# Substitutions in an antibody Fv modelled against a transposase

Target, a transposase or one domain of it: MSAPIVVHHSAPTGGRVVTINGEMVGLVHDDHGLIELLRRAGVYDAEHCLDDPHWIEWHGGPAHRYEAA

Starting Fv: VH: EVQLQQSGAELVKPGASVKLSCTASGFDITEGSIHWVKQRPEQGLEWIGRIIPSTGDTRYDPKFQGKATITADTSSNSAYLQVSSLTSEDTAVYYCARPDDDNGVLAYWGQGTSVTVSS VL: DIQMTQTTSSLSASLGDRVTISCRASQDDLGVPNWYQQKPDGTVKLLIYYIAELDSGVPSRFSGSGSGTDYSLTISNLEQEDVATYFCQQVVLFIYTFGGGTKLEIK

Backbone model:
């Protein structure tokens, strides 16, 4: 069962697209941006989700890294 | 092959309602979401909203709250857009669209349904 | 509300030209700009997603760029089949917003 939050591979210009249940939410450039985006999307306790594989998957690159590929 | 087939053109009177259909083939609508987009004559595209047919969950652009109602029937693999209290502002082509499973972007579009509101 | 502005509503260019279509988001937000092509017959197709990623089957003469609030679509070596209206589109917090479109014609 895949996690509801997906942080996709880095865009060519940097940053990573985020989806929740397959729906686009936004583009983020660091963990602070990700946490703010998730909070605005209604994810409670977003700070504690970033390393919980039940809640979040990091595709195509290491967690917490946002540099252009 | 993913395809979205939309119902035919509608000519309707002001004050009435219209219900447009979008039937999927090549995929099951419960696997994702179905979106609706409006385009008035010689104008741009406006997102109306979307439904997640597996849960019935809907989301609308605030401009269309109370004006548009999106539903789905999983047994017919179809989604519907109802537009109520029709005025000349509702004269438009209405598209349905489906996001790509991998990137979430509206990659698959129906052919559009023309609605004309005329007294 | 996020608004996407394409200040150029109509653009004429010659075959072989390099054409740039601009799009501005009303806020420096966490949006993800995409680009769509609508042919004269009404057919809508995704061209570019995530700012600069070409959709499958899109010719390499199309490219996207930008950051912050300012984004652009570039068509190098313009061809007759590129006659269309081009829309930028952004998604933020599940809300989809399209620009007003730029109609491209060949003179």
């Amino acid at each position: 069962m895949s996690a509801p939050i997906v942080v996709h591979h880095s865009a060519p210009t940097g940053g990573r697209v985020v989806t929740i249940n397959g729906e686009m939410v936004g583009l983020v450039h660091d963990d602070h941006g990700l946490i703010e985006l998730l909070r605005r999307a209604g994810v409670y306790d977003a700070e504690h989700c970033l390393d919980d594989p039940h809640w979040i998957e990091w595709h195509g690159g290491p967690a917490h890294r946002y540099e252009a590929a | 092959e993913v395809q979205l087939q939309q119902s035919g053109a509608e000519l309707v009177k002001p004050g009435a309602s219209v219900k447009l259909s979008c039937t999927a083939s090549g995929f099951d609508i419960t696997e994702g979401s179905i979106h609706w987009v409006k385009q008035r004559p010689e104008q741009g595209l406006e997102w109306i909203g979307r439904i997640i047919p597996s849960t019935g969950d809907t989301r609308y652009d605030p401009k269309f709250q109370g004006k548009a109602t999106i539903t789905a029937d999983t047994s017919s693999n179809s989604a519907y857009l109802q537009v109520s209290s029709l005025t000349s502002e509702d004269t438009a082509v209405y598209y349905c669209a489906r996001p790509d499973d991998d990137n979430g972007v509206l990659a698959y579009w129906g052919q559009g349904t023309s609605v004309t509101v005329s007294s | 509300d996020i608004q996407m502005t394409q200040t150029t509503s109509s653009l004429s260019a010659s075959l072989g030209d390099r054409v740039t279509i601009s799009c501005r988001a009303s806020q420096d937000d966490l949006g993800v700009p995409n680009w769509y092509q609508q042919k004269p017959d009404g057919t809508v197709k995704l061209l570019i997603y995530y700012i600069a990623e070409l959709d499958s089957g899109v010719p390499s003469r199309f490219s996207g760029s930008g950051s912050g609030t300012d984004y652009s679509l570039t068509i190098s070596n313009l061809e007759q089949e590129d006659v269309a209206t081009y829309f930028c589109q952004q998604v933020v917090l599940f809300i989809y917003t399209f620009g007003g479109g730029t109609k491209l014609e060949i003179k």

The site comprised target strands bearing Val17, Ile20 and Glu23 through Leu27, helical residues Leu37, Arg40 and Ala41, and nearby loops. Binder residues are marked VH or VL and numbered sequentially along each chain; unmarked residues belong to the target.

Initially, VL Leu30 and VL Leu93 made backbone hydrogen bonds to Leu27 and Val25, respectively. VH Arg50 formed a salt bridge with Glu23, as did VL Asp29 with Arg40, and several binder side chains surrounded Met24.

Every structure and binding outcome described here was computed, not measured. Each variant was made from the best design so far, called the template, and compared with it.

## 1. VL Leu93Pro

VL Leu93Pro was predicted to be roughly neutral for binding. In CDR-L3, leucine had bonded to the Val25 backbone and packed against Arg40 and Ala41. Proline, which lacks an amide hydrogen, lost these interactions and met Leu37 in a shifted pose. The backbone bond to Leu27 also disappeared, but new contacts with His29 and Thr13 may have compensated.

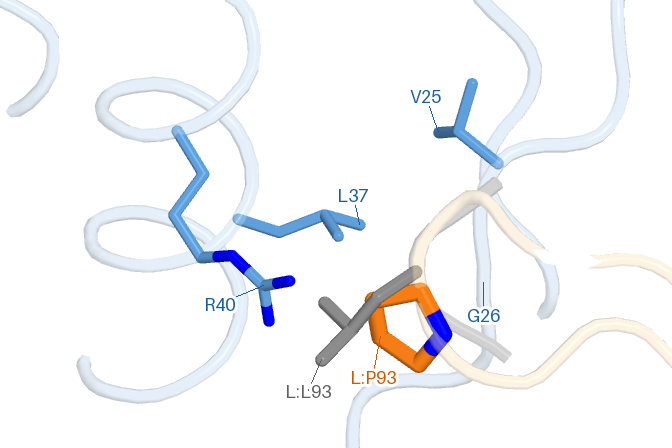
VL Leu93Pro near Val25, Leu37 and Arg40, with the old binder overlaid on the new pose, the old side chain gray, the new one orange and target residues blue. These views use one predicted model apiece and draw its polar contacts as dashes; only those that persist from model to model count as bonds in the text.

## 2. VH Ser33Gln

Set against the template, VH Ser33Gln showed comparable predicted binding. This CDR-H1 serine had only grazed Glu23, whereas the longer glutamine packed against it and formed a hydrogen bond. The bond may merely have replaced one to water.

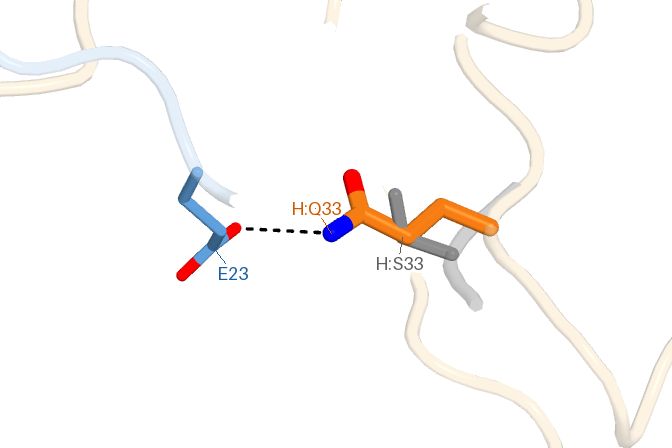
VH Ser33Gln beside Glu23.

## 3. VL Tyr50Asn

VL Tyr50Asn appeared to leave modelled binding about the same. The CDR-L2 tyrosine had rested on Val17 and Met24, which asparagine scarcely reached, and VL Val32 lost its contact with Val17. The aromatic ring thus seemed dispensable.

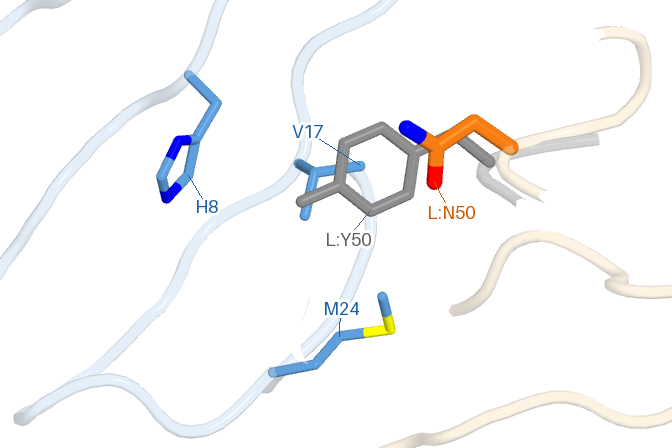
VL Tyr50Asn with His8, Val17 and Met24.

## 4. VL Val91Glu

Introducing VL Val91Glu into CDR-L3 lowered predicted affinity. Both side chains packed against Met24, but glutamate brought a charge to a nonpolar neighbour, probably at a cost in desolvation. VL Val32 again lost contact with Val17.

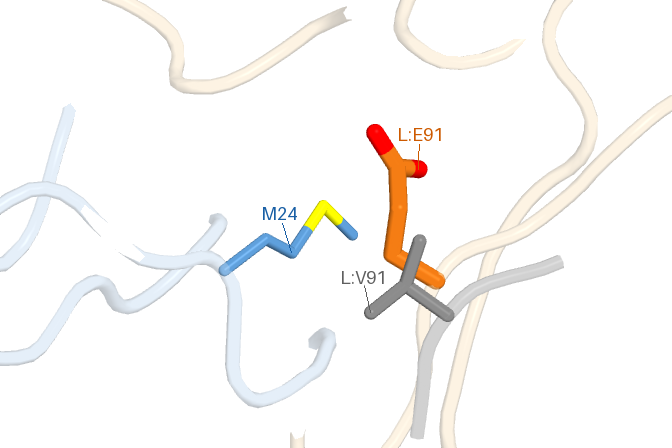
VL Val91Glu beside Met24.

## 5. VL Ala52Val

VL Ala52Val registered as probably neutral for computed affinity. Two extra methyl groups turned a glancing CDR-L2 contact with Pro12 into packing, apparently too little added surface to matter.

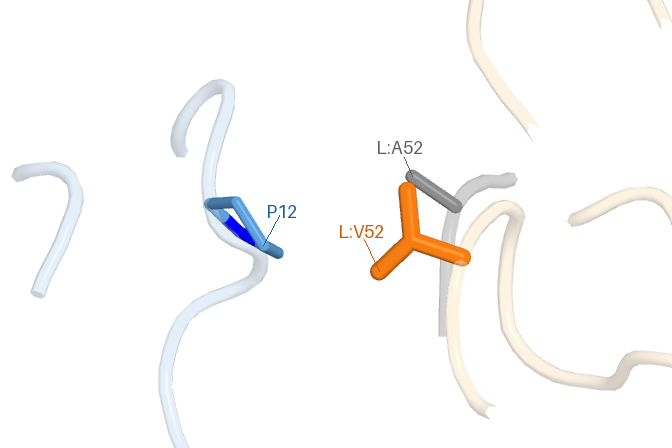
VL Ala52Val beside Pro12.

## 6. VH Ile52Val

VH Ile52Val amounted to a neutral change in predicted binding. The CDR-H2 isoleucine had only brushed Glu23, and the shorter valine made no lasting target contact, so there was presumably little to lose. The starting design remained the template.

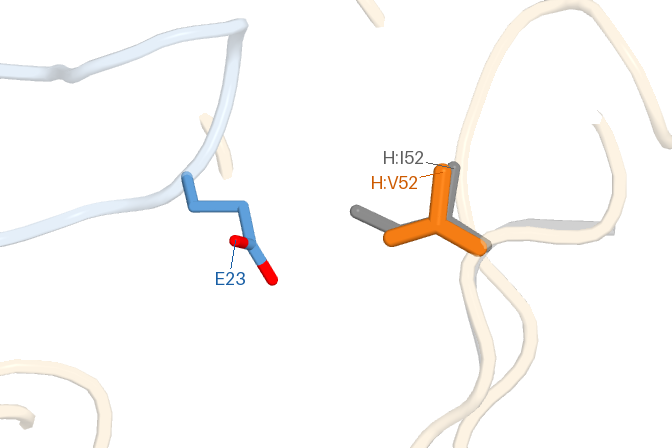
VH Ile52Val near Glu23.

## 7. VL Val92Phe

Compared with the template, VL Val92Phe had superior predicted binding. Valine had made only marginal contact with Val25, while phenylalanine extended from CDR-L3 to pack against Leu37 and Arg40. A larger nonpolar group plausibly suited the leucine and the aliphatic stem of the arginine. This variant became the template.

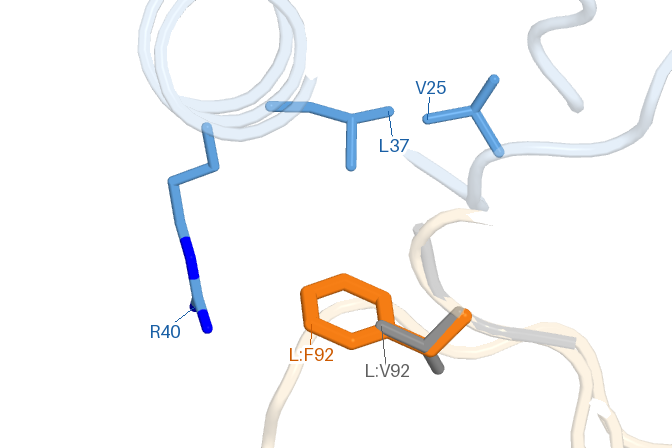
VL Val92Phe with Val25, Leu37 and Arg40.

## 8. VL Leu93Phe

VL Leu93Phe appeared to harm modelled binding severely. Phenylalanine preserved leucine's backbone bond and its contacts with Arg40 and Ala41, adding packing on Val25 and Leu37. However, VL Leu30 lost its bond to Leu27, and VL Val32 lost Met24 and Gly26. The bulky ring may have been accommodated at the expense of CDR-L1.

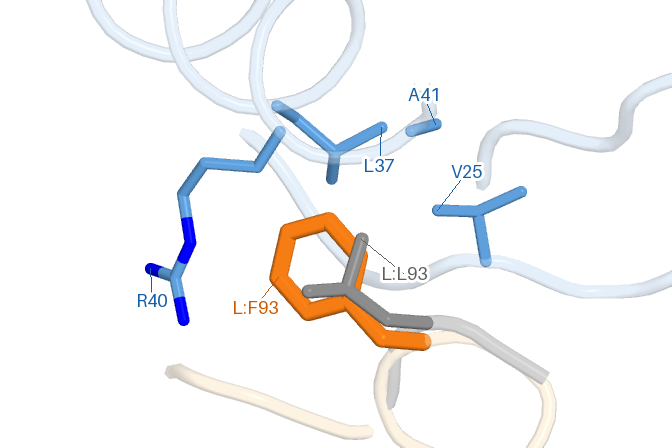
VL Leu93Phe with Val25, Leu37, Arg40 and Ala41.

## 9. VL Leu93Val

Introducing VL Leu93Val reduced predicted affinity. The bond to Val25 and packing on Arg40 and Ala41 persisted, and VL Leu30 gained contact with Leu37, so the contacts did not explain the decline. The shorter, β-branched side chain may have fitted this pose less well.

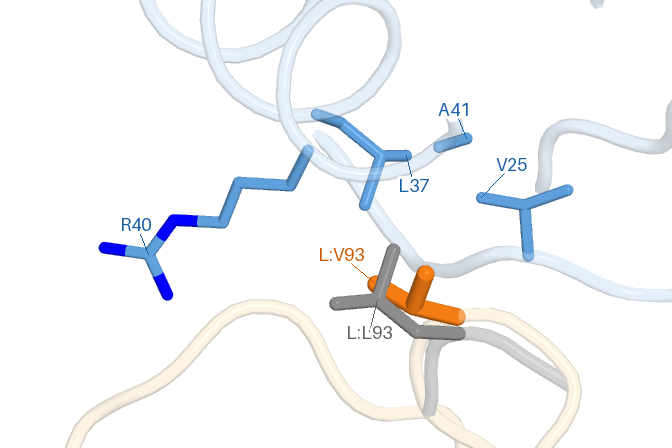
VL Leu93Val with Val25, Leu37, Arg40 and Ala41.

## 10. VH Asn103Thr

VH Asn103Thr registered as a gain in computed affinity. The CDR-H3 asparagine had grazed Met24, and threonine lay just as loosely against Thr19, Gly22 and Met24. Such faint contacts offered no clear explanation. The substitution joined VL Val92Phe in the template.

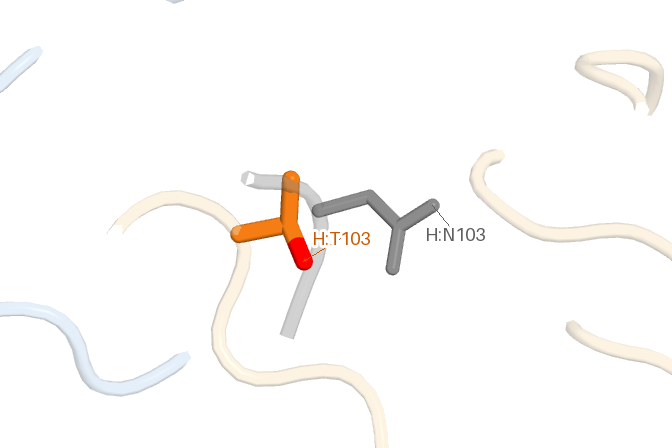
VH Asn103Thr, with no target residue close enough to be drawn.

## 11. VL Asn34Val

VL Asn34Val amounted to a setback for predicted binding. Both CDR-L1 side chains made only slight contact with Met24, leaving the result unexplained at the interface. The asparagine amide may have served a role within the Fv.

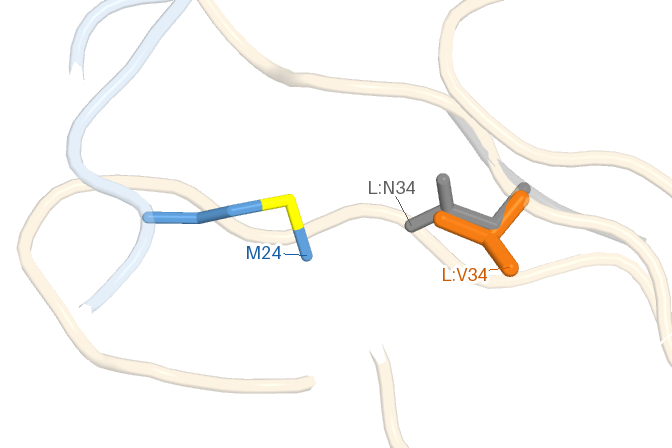
VL Asn34Val near Met24.

## 12. VL Val91Leu

Against the template, VL Val91Leu showed far inferior predicted binding. Leucine packed on Met24 as valine had, but three other contacts vanished: VH Val105 with Met24, VL Val32 with Val17, and VL Tyr50 with His8. Together with the glutamate variant, this suggested that the position had little room for a longer side chain, charged or not.

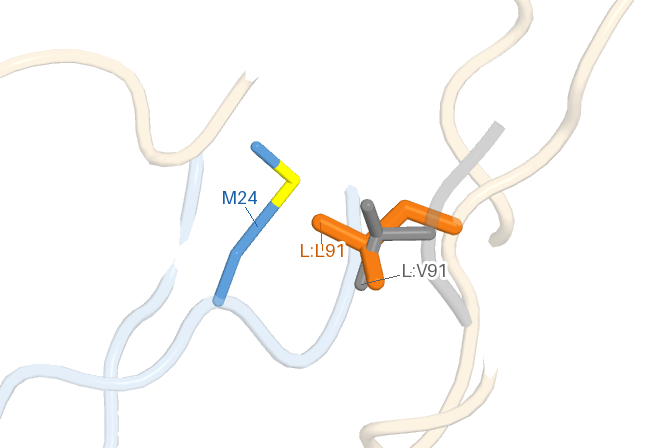
VL Val91Leu beside Met24.

## 13. VL Phe92Leu

VL Phe92Leu seemed to make little difference to modelled binding. Leucine only skimmed Val25, Leu37 and Arg40, giving up phenylalanine's closer packing on the last two, while VL Ile51 gained contact with Leu27. An aromatic ring was apparently not essential, although the template kept it.

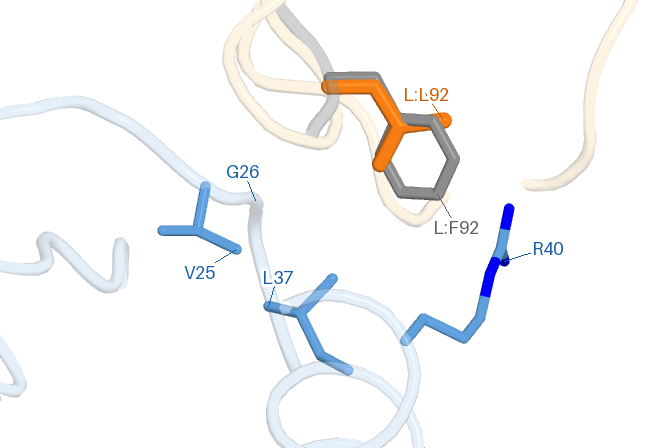
VL Phe92Leu with Val25, Gly26, Leu37 and Arg40.

## 14. VL Phe92His

Introducing VL Phe92His sharply lowered predicted affinity. Histidine lost the packing on Leu37 and Arg40, retaining the same light contacts as leucine. Since leucine had been tolerated, the likelier cause was the polar imidazole, a poor partner for this largely nonpolar patch.

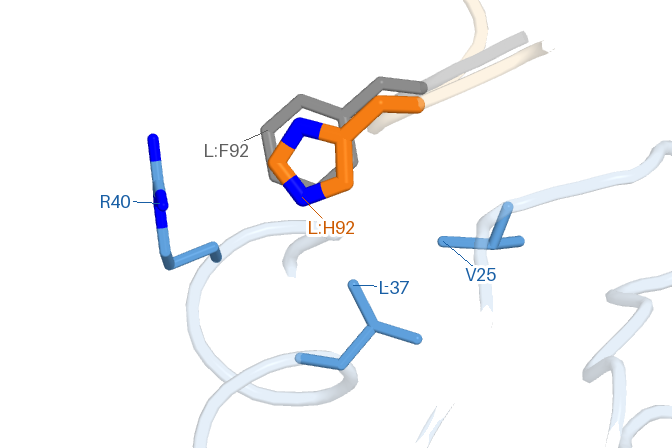
VL Phe92His with Val25, Leu37 and Arg40.

## 15. VL Phe94Leu

VL Phe94Leu registered as a large loss of computed affinity. The CDR-L3 phenylalanine had packed against Ile20, Glu23, Val25 and Ala41. Leucine kept the backbone bond to Met24 and the contacts with Glu23 and Val25, but reached neither Ile20 nor Ala41. The ring was probably needed to span from strand to helix.

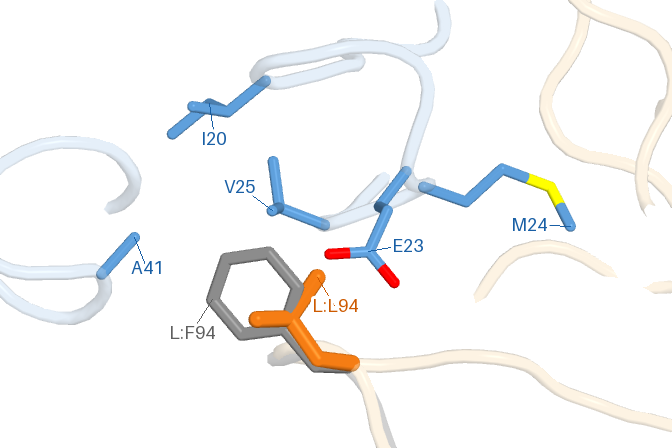
VL Phe94Leu with Ile20, Glu23, Met24, Val25 and Ala41.

## 16. VL Leu30Gly

VL Leu30Gly amounted to an improvement in predicted binding. In this template, the CDR-L1 leucine no longer packed against Leu37 and contributed only its backbone bond to Leu27, which glycine preserved. Removing the side chain may have eased crowding or allowed a more favorable backbone conformation. The substitution was carried forward.

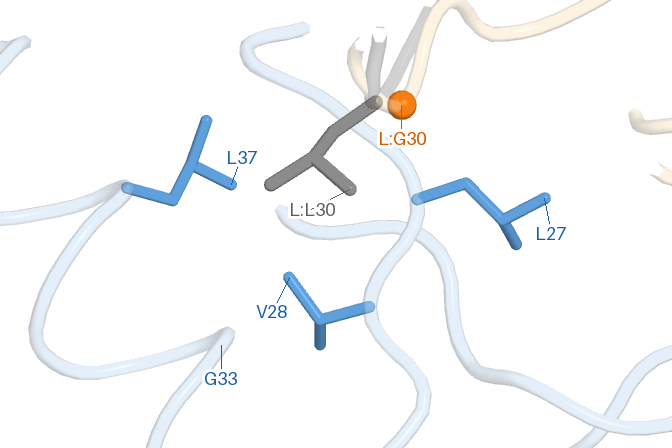
VL Leu30Gly with Leu27, Val28, Gly33 and Leu37.

## The resulting design

The best design combined VL Val92Phe, VH Asn103Thr and VL Leu30Gly. It was predicted to bind far better than the starting Fv, with a confidently modelled interface.

Final Fv: VH: EVQLQQSGAELVKPGASVKLSCTASGFDITEGSIHWVKQRPEQGLEWIGRIIPSTGDTRYDPKFQGKATITADTSSNSAYLQVSSLTSEDTAVYYCARPDDDTGVLAYWGQGTSVTVSS VL: DIQMTQTTSSLSASLGDRVTISCRASQDDGGVPNWYQQKPDGTVKLLIYYIAELDSGVPSRFSGSGSGTDYSLTISNLEQEDVATYFCQQVFLFIYTFGGGTKLEIK

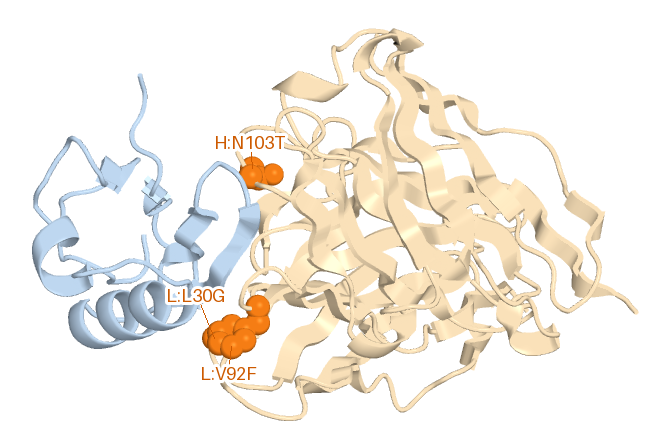
The final complex, with the target pale blue, the binder pale orange and side chains differing from the start shown as orange spheres.

## What the predictions favored

The modelled interface rested mainly on VL, with backbone bonds from VL Gly30 to Leu27, VL Leu93 to Val25 and VL Phe94 to Met24. VL Val32, VL Val91, VL Tyr96 and VH Val105 helped enclose Met24, while VH Arg50 retained its salt bridge to Glu23.

In CDR-L3, the predictions favored nonpolar side chains of specific sizes: compact valine at VL 91, phenylalanine or leucine at VL 92, leucine at VL 93 and phenylalanine at VL 94. Proline at VL 93 was tolerated in the starting design, but with a shifted pose. Elsewhere, glycine was preferred at VL 30, asparagine at VL 34 and threonine at VH 103. The substitutions tried at VH 33, VH 52, VL 50 and VL 52 mattered little.

The changes to avoid, by these predictions, were a longer or charged side chain at VL 91, polar histidine at VL 92, phenylalanine or valine at VL 93, valine at VL 34, and loss of the ring at VL 94.